Client: Which surface does this nanobody cover on its target, the Centromere protein J C-terminal domain-containing protein from Boreoeutheria?

Target: MITQTASQHRCFWCLQIYYHANAQTTCTTYPDGLEVVQFPNKQTEKFYPDGSKEIVFPDGTVKHLKDGQEETLFPDGTIVRVERNGDKTIVLSNGQKEIHTAQFKRREYPDGTVKTVYCSGCQETEYASRRVKIKDEAGNIILDKKQMSPQHAESHGKRQLQFFAKTDKN

Starting nanobody: EVQLVESGGGLVQPGGSLTLSCAASGFTSNPPLEAWYRQAPGKKRELVAAILRTGTTSYMDSVKGRFTISRDNAKNSVYLQMNSLRAEDTAVYYCARREGFESFDMSWGQGTLVTVSS

The predicted pose of the binder on its target:
Amino acid sequence: MITQTASQHRCFWCLQIYYHANAQTTCTTYPDGLEVVQFPNKQTEKFYPDGSKEIVFPDGTVKHLKDGQEETLFPDGTIVRVERNGDKTIVLSNGQKEIHTAQFKRREYPDGTVKTVYCSGCQETEYASRRVKIKDEAGNIILDKKQMSPQHAESHGKRQLQFFAKTDKN
Amino acid sequence: EVQLVESGGGLVQPGGSLTLSCAASGFTSNPPLEAWYRQAPGKKRELVAAILRTGTTSYMDSVKGRFTISRDNAKNSVYLQMNSLRAEDTAVYYCARREGFESFDMSWGQGTLVTVSS
């Protein structure tokens, strides 16, 4: 929203630039519909014609918002995506990935190991070797298969998910 | 599969300049993220500079005003112009590329060494 408190107007062909003195911000409106707002703290916000938004924070953090999805690049290289439904994916600069949903939290390590904690408290670990270990909510090992083939691992994974679903809710 | 090849590293005196280049081969698209990372001996890998599909750039605090990331889509290349180099900038520099908006998969180069010493 552009206010009448702007202290200076510049119209450069199809470009509009407004300075809002009471907020000390500059709003630039481009002919294609892009709007750029610059704040005194060096924060910049871009509003694209497709409805998406980008924010560059003073610390270098960049946030992108589109279609109810939010994605953030942090200065340490971490990327966080939050989906419309609240599901979260976190990717660290070392390649480690974390997935958080209402049903489970999963961590995927760079070496291929995958650890999942279900809302029941049960834990599943699939190692890079395809060894699968499952612990109940008390930490007792209830399954430990040393190695699985790709076909067995897929079948085992589905069976383990069904197992956890039964223990998770009745 | 995208392959990334860095070049331009070397030995330079404090205050000097280098331009790192990263050429991508394989599938070519407008990637959502292209970046330079660095890792000094005994330290964690850190993000130095990033450029998004939109052209938006971001830099770590210690390199702001000294380093500039840029992209040449026609050559499928990304560059890091490094000016006013300091001893603490000594590291192996890696380029990285996120291959698609829906995927978090990153492609990495093998790295190029930058040494800043007198």

Consultant: It lies across a run of strands and their connecting loops, where hydrophobic and charged side chains mix. All structures and outcomes here are computed predictions, not measurements. Numbering is sequential along each chain, rather than by an antibody scheme, and residues are the binder's unless I assign them to the target.

Client: Does T56→W with Y59→S, both in CDR2, strengthen the binder's hold?

Consultant: No, predicted binding gets far weaker. T56 hydrogen-bonds to target K46 and E54 and rests against target V62, while Y59 only grazes target G60. The variant cannot be placed reliably. Tryptophan may be too bulky for that polar site, but the two mutations aren't separated.

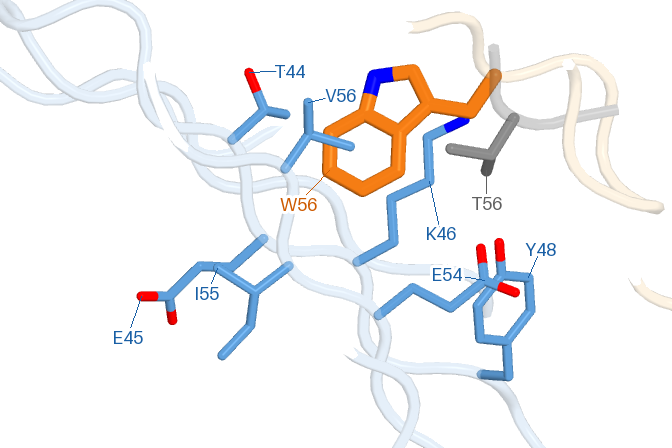
T56→W near target K46, Y48 and E54, with the old side chain gray, the new one orange and target residues blue. These views use one predicted model apiece and draw its polar contacts as dashes; the text counts only contacts that most of the models share.

Client: Rank F104→L with M106→I, in CDR3, against the start: which binds more strongly?

Consultant: The variant is predicted to, and becomes the best design so far. L104 keeps phenylalanine's contacts with target I79, R81, T89 and V91, and I106 reaches target I79 where methionine has no stable contact. E102 gains a backbone hydrogen bond to target R81, and D105 a salt bridge to target K97. The aliphatic pair may seat the loop better, though neither earns the credit alone.

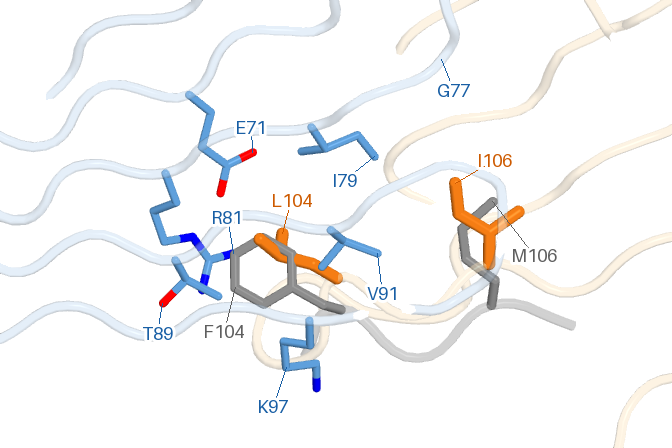
F104→L and M106→I near target I79, R81, T89 and V91.

Client: Where does S58→T land relative to that design?

Consultant: Above it in the prediction, so it is carried forward. Both residues hydrogen-bond from CDR2 to the backbone of target G60, but threonine also presses against target V62. Its extra methyl group probably adds hydrophobic contact without sacrificing the hydroxyl.

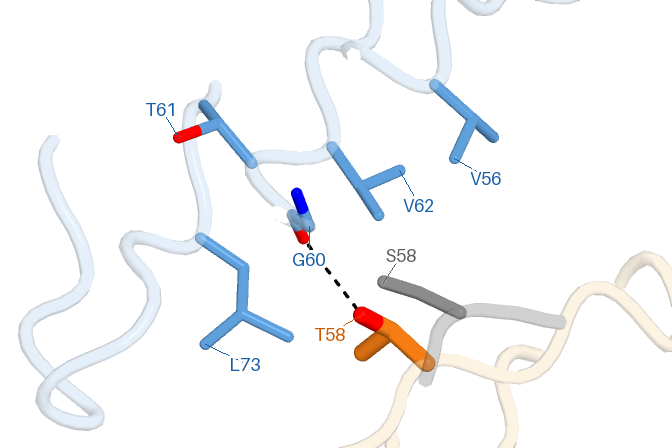
S58→T near target G60 and V62.

Client: Up, down or flat: how does G100→S affect binding?

Consultant: Flat, as modelled, so it isn't adopted at this step. Neither residue at this CDR3 position makes lasting contact with the target.

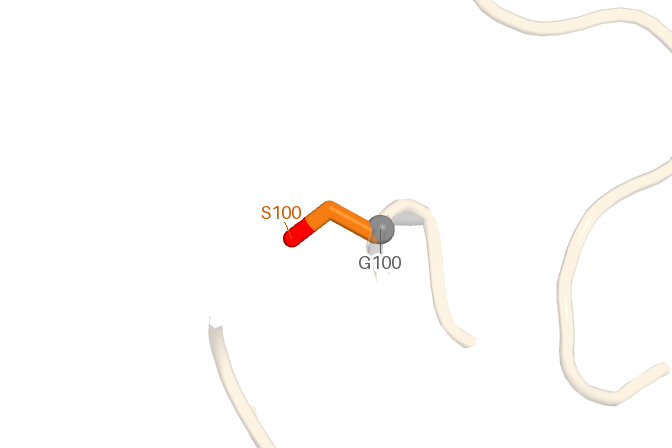
G100→S, with no target residue close enough to draw.

Client: Does R98→T, in CDR3, tighten the hold?

Consultant: No, computed binding gets weaker. R98 forms a salt bridge with target E71, despite sitting near the positive target R81. Threonine touches and hydrogen-bonds to that arginine instead. The salt bridge seems worth more than these contacts and the relief from repulsion.

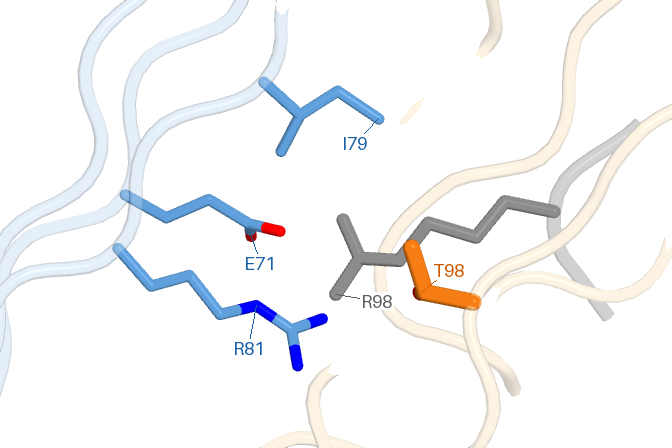
R98→T near target E71, I79 and R81.

Client: Which binds more strongly, E102→R with L104→F or the best design so far?

Consultant: The best design so far, by a wide predicted margin. There, E102's backbone bonds to target R81 and L104 nestles against the patch around target V91. The variant has no dependable pose, so charge repulsion and crowding are only possible explanations.

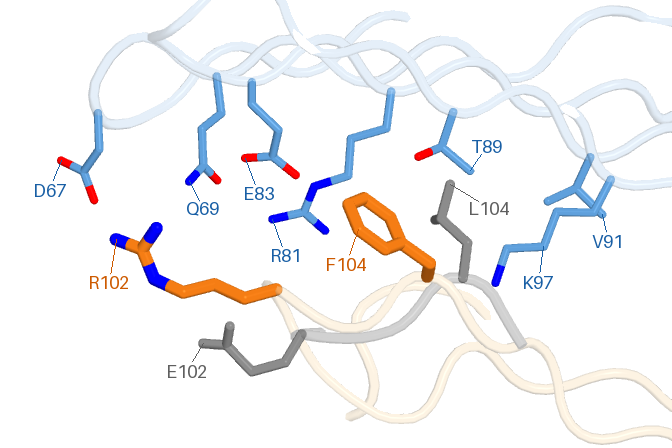
E102→R and L104→F near target Q69, R81, T89 and V91.

Client: Where does T58→S with L104→F land?

Consultant: Far below the best design so far, as predicted. Serine keeps the bond to target G60 but loses target V62. Phenylalanine keeps leucine's partners and adds target E71 and a backbone bond to target K97, while E102's backbone bond disappears. Extra contacts evidently need not mean a better fit.

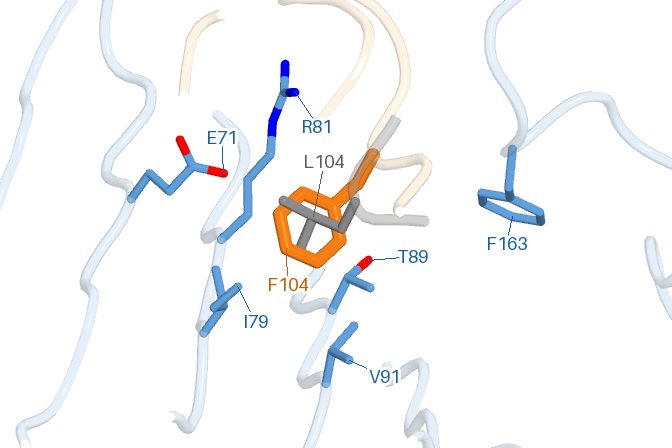
L104→F near target E71, I79, R81, T89 and V91.

Client: Up, down or flat for D105→G?

Consultant: Sharply down in the prediction. The salt bridge to target K97 gives way to a glancing touch, and E102 loses its backbone bond. Removing the charge probably hurts, and glycine may also loosen CDR3.

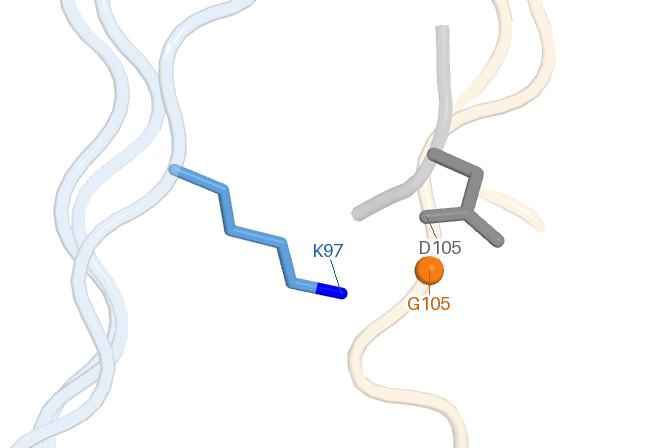
D105→G near target K97.

Client: Does E102→R with S103→N strengthen binding?

Consultant: No, it is expected to be much weaker. Position 102 keeps its backbone bond to target R81, and 103 still only brushes that residue, so the contacts don't explain it. Both variants carrying R102 fare badly, which may reflect repulsion from target R81, but neither isolates it.

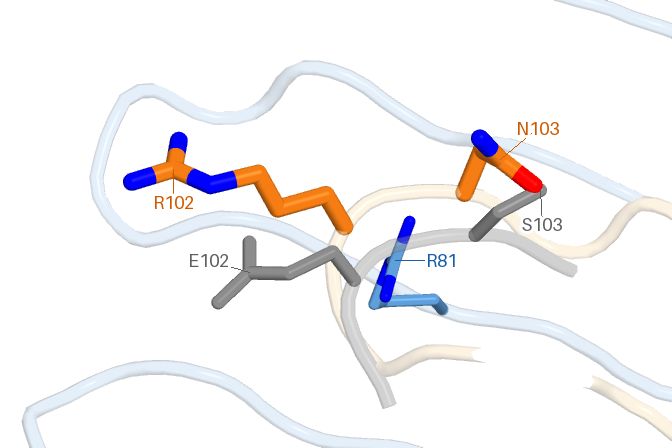
E102→R and S103→N near target R81.

Client: Rank P32→Y with G100→S against the best design so far.

Consultant: The variant appears stronger in the prediction, and both mutations are carried forward. In CDR1, P32 has no steady partner, whereas tyrosine lies against target H64 and hydrogen-bonds to it. F101 also gains target H64, K66 and Q69, although some contacts go, including E102's backbone bond. S100 still has no partner and changes little alone, so tyrosine probably drives the gain.

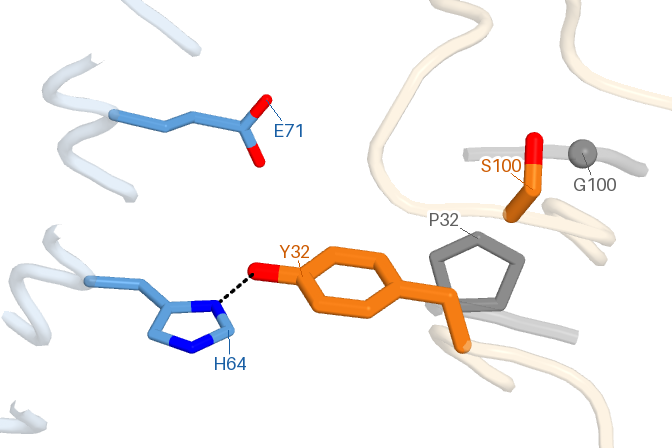
P32→Y and G100→S, shown with target H64 and E71.

Client: Where does P31→A with Y32→F land relative to this new design?

Consultant: On par, as computed, so neither is kept. Position 31 has no stable contact either way. Phenylalanine loses the hydrogen bond to target H64 but still leans on it, suggesting that the ring matters more than the hydroxyl.

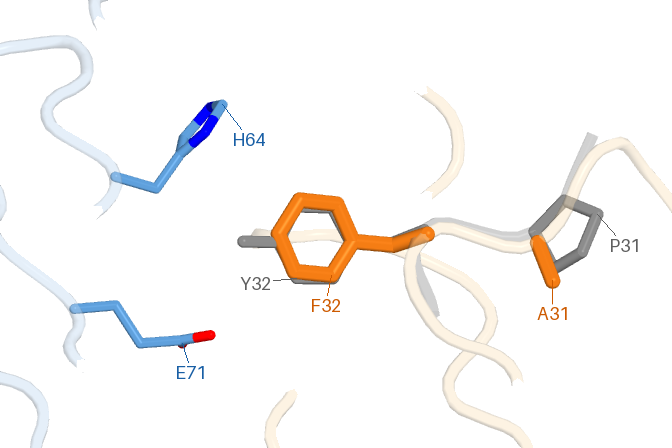
P31→A and Y32→F, shown with target H64 and E71.

Client: Is Y32→P with L104→F up, down or flat?

Consultant: Predicted binding is far down. Proline gives up target H64, and F101 loses target H64 and K66. F104 adds target I79 to leucine's current partners. Losing the ring at 32 plausibly contributes, though this step cannot divide the blame.

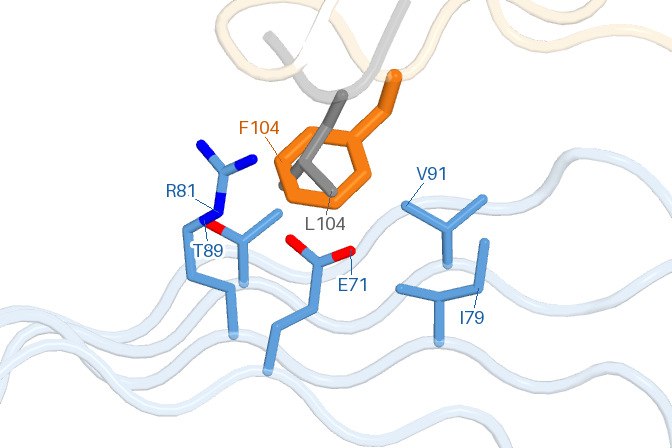
L104→F near target I79, R81, T89 and V91.

Client: Does R98→I with D105→S improve the hold?

Consultant: No, modelled binding is far weaker. Isoleucine trades the salt bridge with target E71 for a faint touch on target I79, and Y32 shifts from target H64 to target E71. In this background D105 only skims target K97, as does serine. The lost bridge fits the R98→T result, but either mutation could contribute.

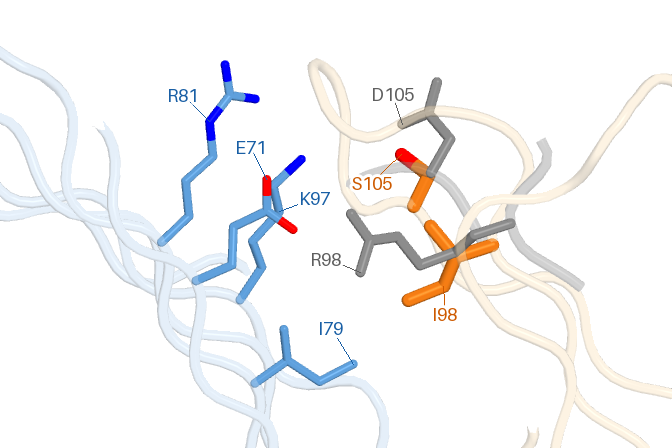
R98→I and D105→S near target E71, I79 and K97.

Client: Which ranks higher, T56→N with L104→Y or the best design so far?

Consultant: The best design so far is predicted to bind much more strongly. Its T56 bonds to target K46 and E54, and its L104 sits against target R81, T89 and V91. Both replacements are larger and may fit poorly, but the variant yields no trustworthy arrangement to inspect.

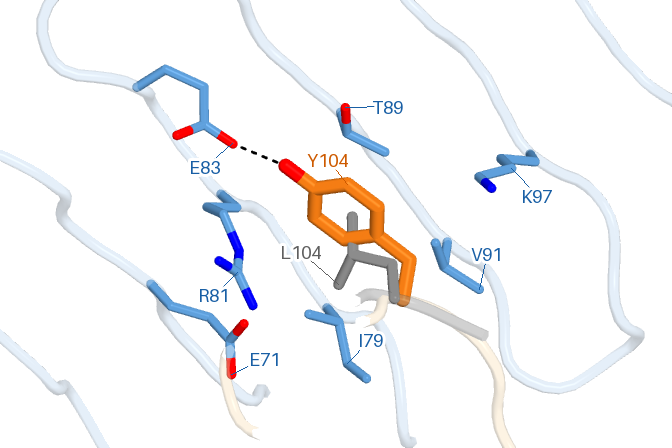
L104→Y near target I79, R81, T89 and V91.

Client: Where does A50→F, in CDR2, land?

Consultant: Below the best design so far in predicted binding. Alanine hardly reaches target L73, while phenylalanine contacts target V62 and L73. However, T58 and L47 lose their respective contacts with those residues, so the ring seems to displace its neighbours.

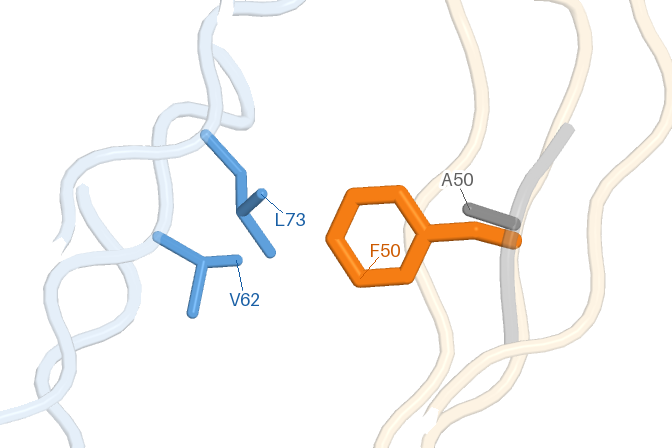
A50→F near target V62 and L73.

Client: Up, down or flat for T56→G?

Consultant: Steeply down, as computed. The hydrogen bonds to target K46 and E54 vanish, leaving glycine scarcely touching the latter. This lone mutation suggests that threonine's hydroxyl is an anchor, although added flexibility could matter too.

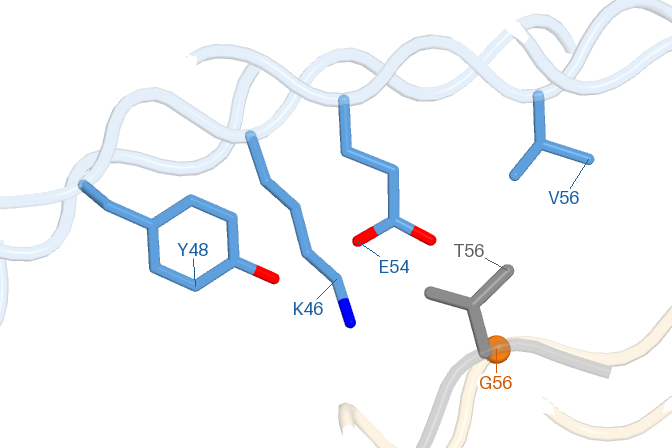
T56→G near target K46, Y48 and E54.

Client: Does Y32→L with T58→S strengthen the hold?

Consultant: No, predicted binding falls a long way. Leucine doesn't maintain tyrosine's contact with target H64, and serine keeps the bond to target G60 but lets go of target V62. Both losses probably count, in unknown shares.

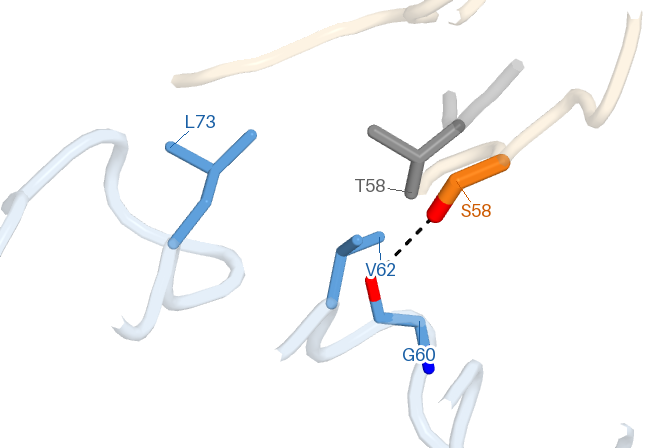
T58→S near target G60, V62 and L73.

Client: Rank P31→A with I106→F against the best design so far: which is stronger?

Consultant: Neither; the predictions look equivalent, so the design stays unchanged. Position 31 still lacks a partner. I106 only grazes target I79 and V91 here, while phenylalanine settles against target I79. Elsewhere, contacts gained and lost may cancel out.

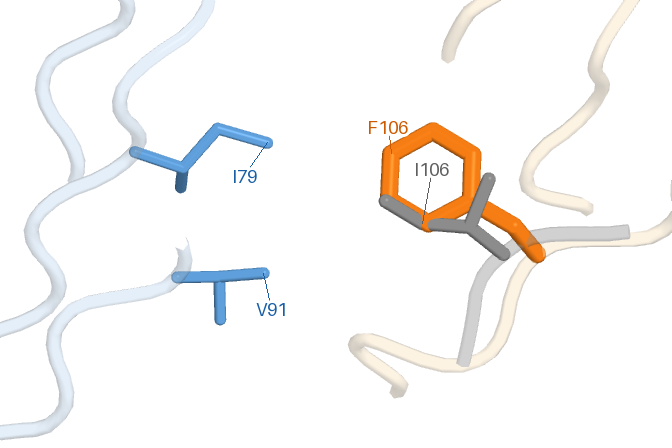
I106→F near target I79 and V91.

Client: Which design is best overall?

Consultant: The one carrying P32→Y, S58→T, G100→S, F104→L and M106→I. Its predicted binding is far better than the start's, with moderate confidence in the interface.

Its sequence: EVQLVESGGGLVQPGGSLTLSCAASGFTSNPYLEAWYRQAPGKKRELVAAILRTGTTTYMDSVKGRFTISRDNAKNSVYLQMNSLRAEDTAVYYCARRESFESLDISWGQGTLVTVSS

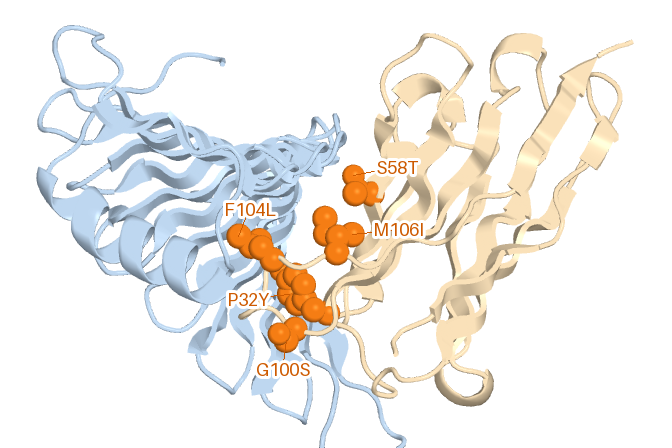
The whole final complex, with the target pale blue, the binder pale orange and side chains that differ from the start as orange spheres.

Client: What does this target want from a binder?

Consultant: In CDR2, the predictions favor threonines: T54 and T56 hydrogen-bond to target E54, T56 also to target K46, and T58 combines a bond to target G60 with packing against target V62. In CDR1, they favor an aromatic ring at 32 against target H64.

In CDR3, they favor arginine at 98 for target E71, leucine at 104 for target R81, T89 and V91, and aspartate at 105, although its bridge to target K97 doesn't persist. F101 spreads across target H64, K66, Q69, E71 and R81, E102 pairs with target K66, and framework Y37, R45 and L47 add support, but none of these, nor T54, is varied alone.

Positions 31, 100 and 106 tolerate the substitutions tried. The predictions argue against glycine at 56 or 105, removing the charge at 98, and bulk at 50. On the less certain evidence of paired mutations, they also disfavor larger residues at 56, arginine at 102 and aromatic rings at 104.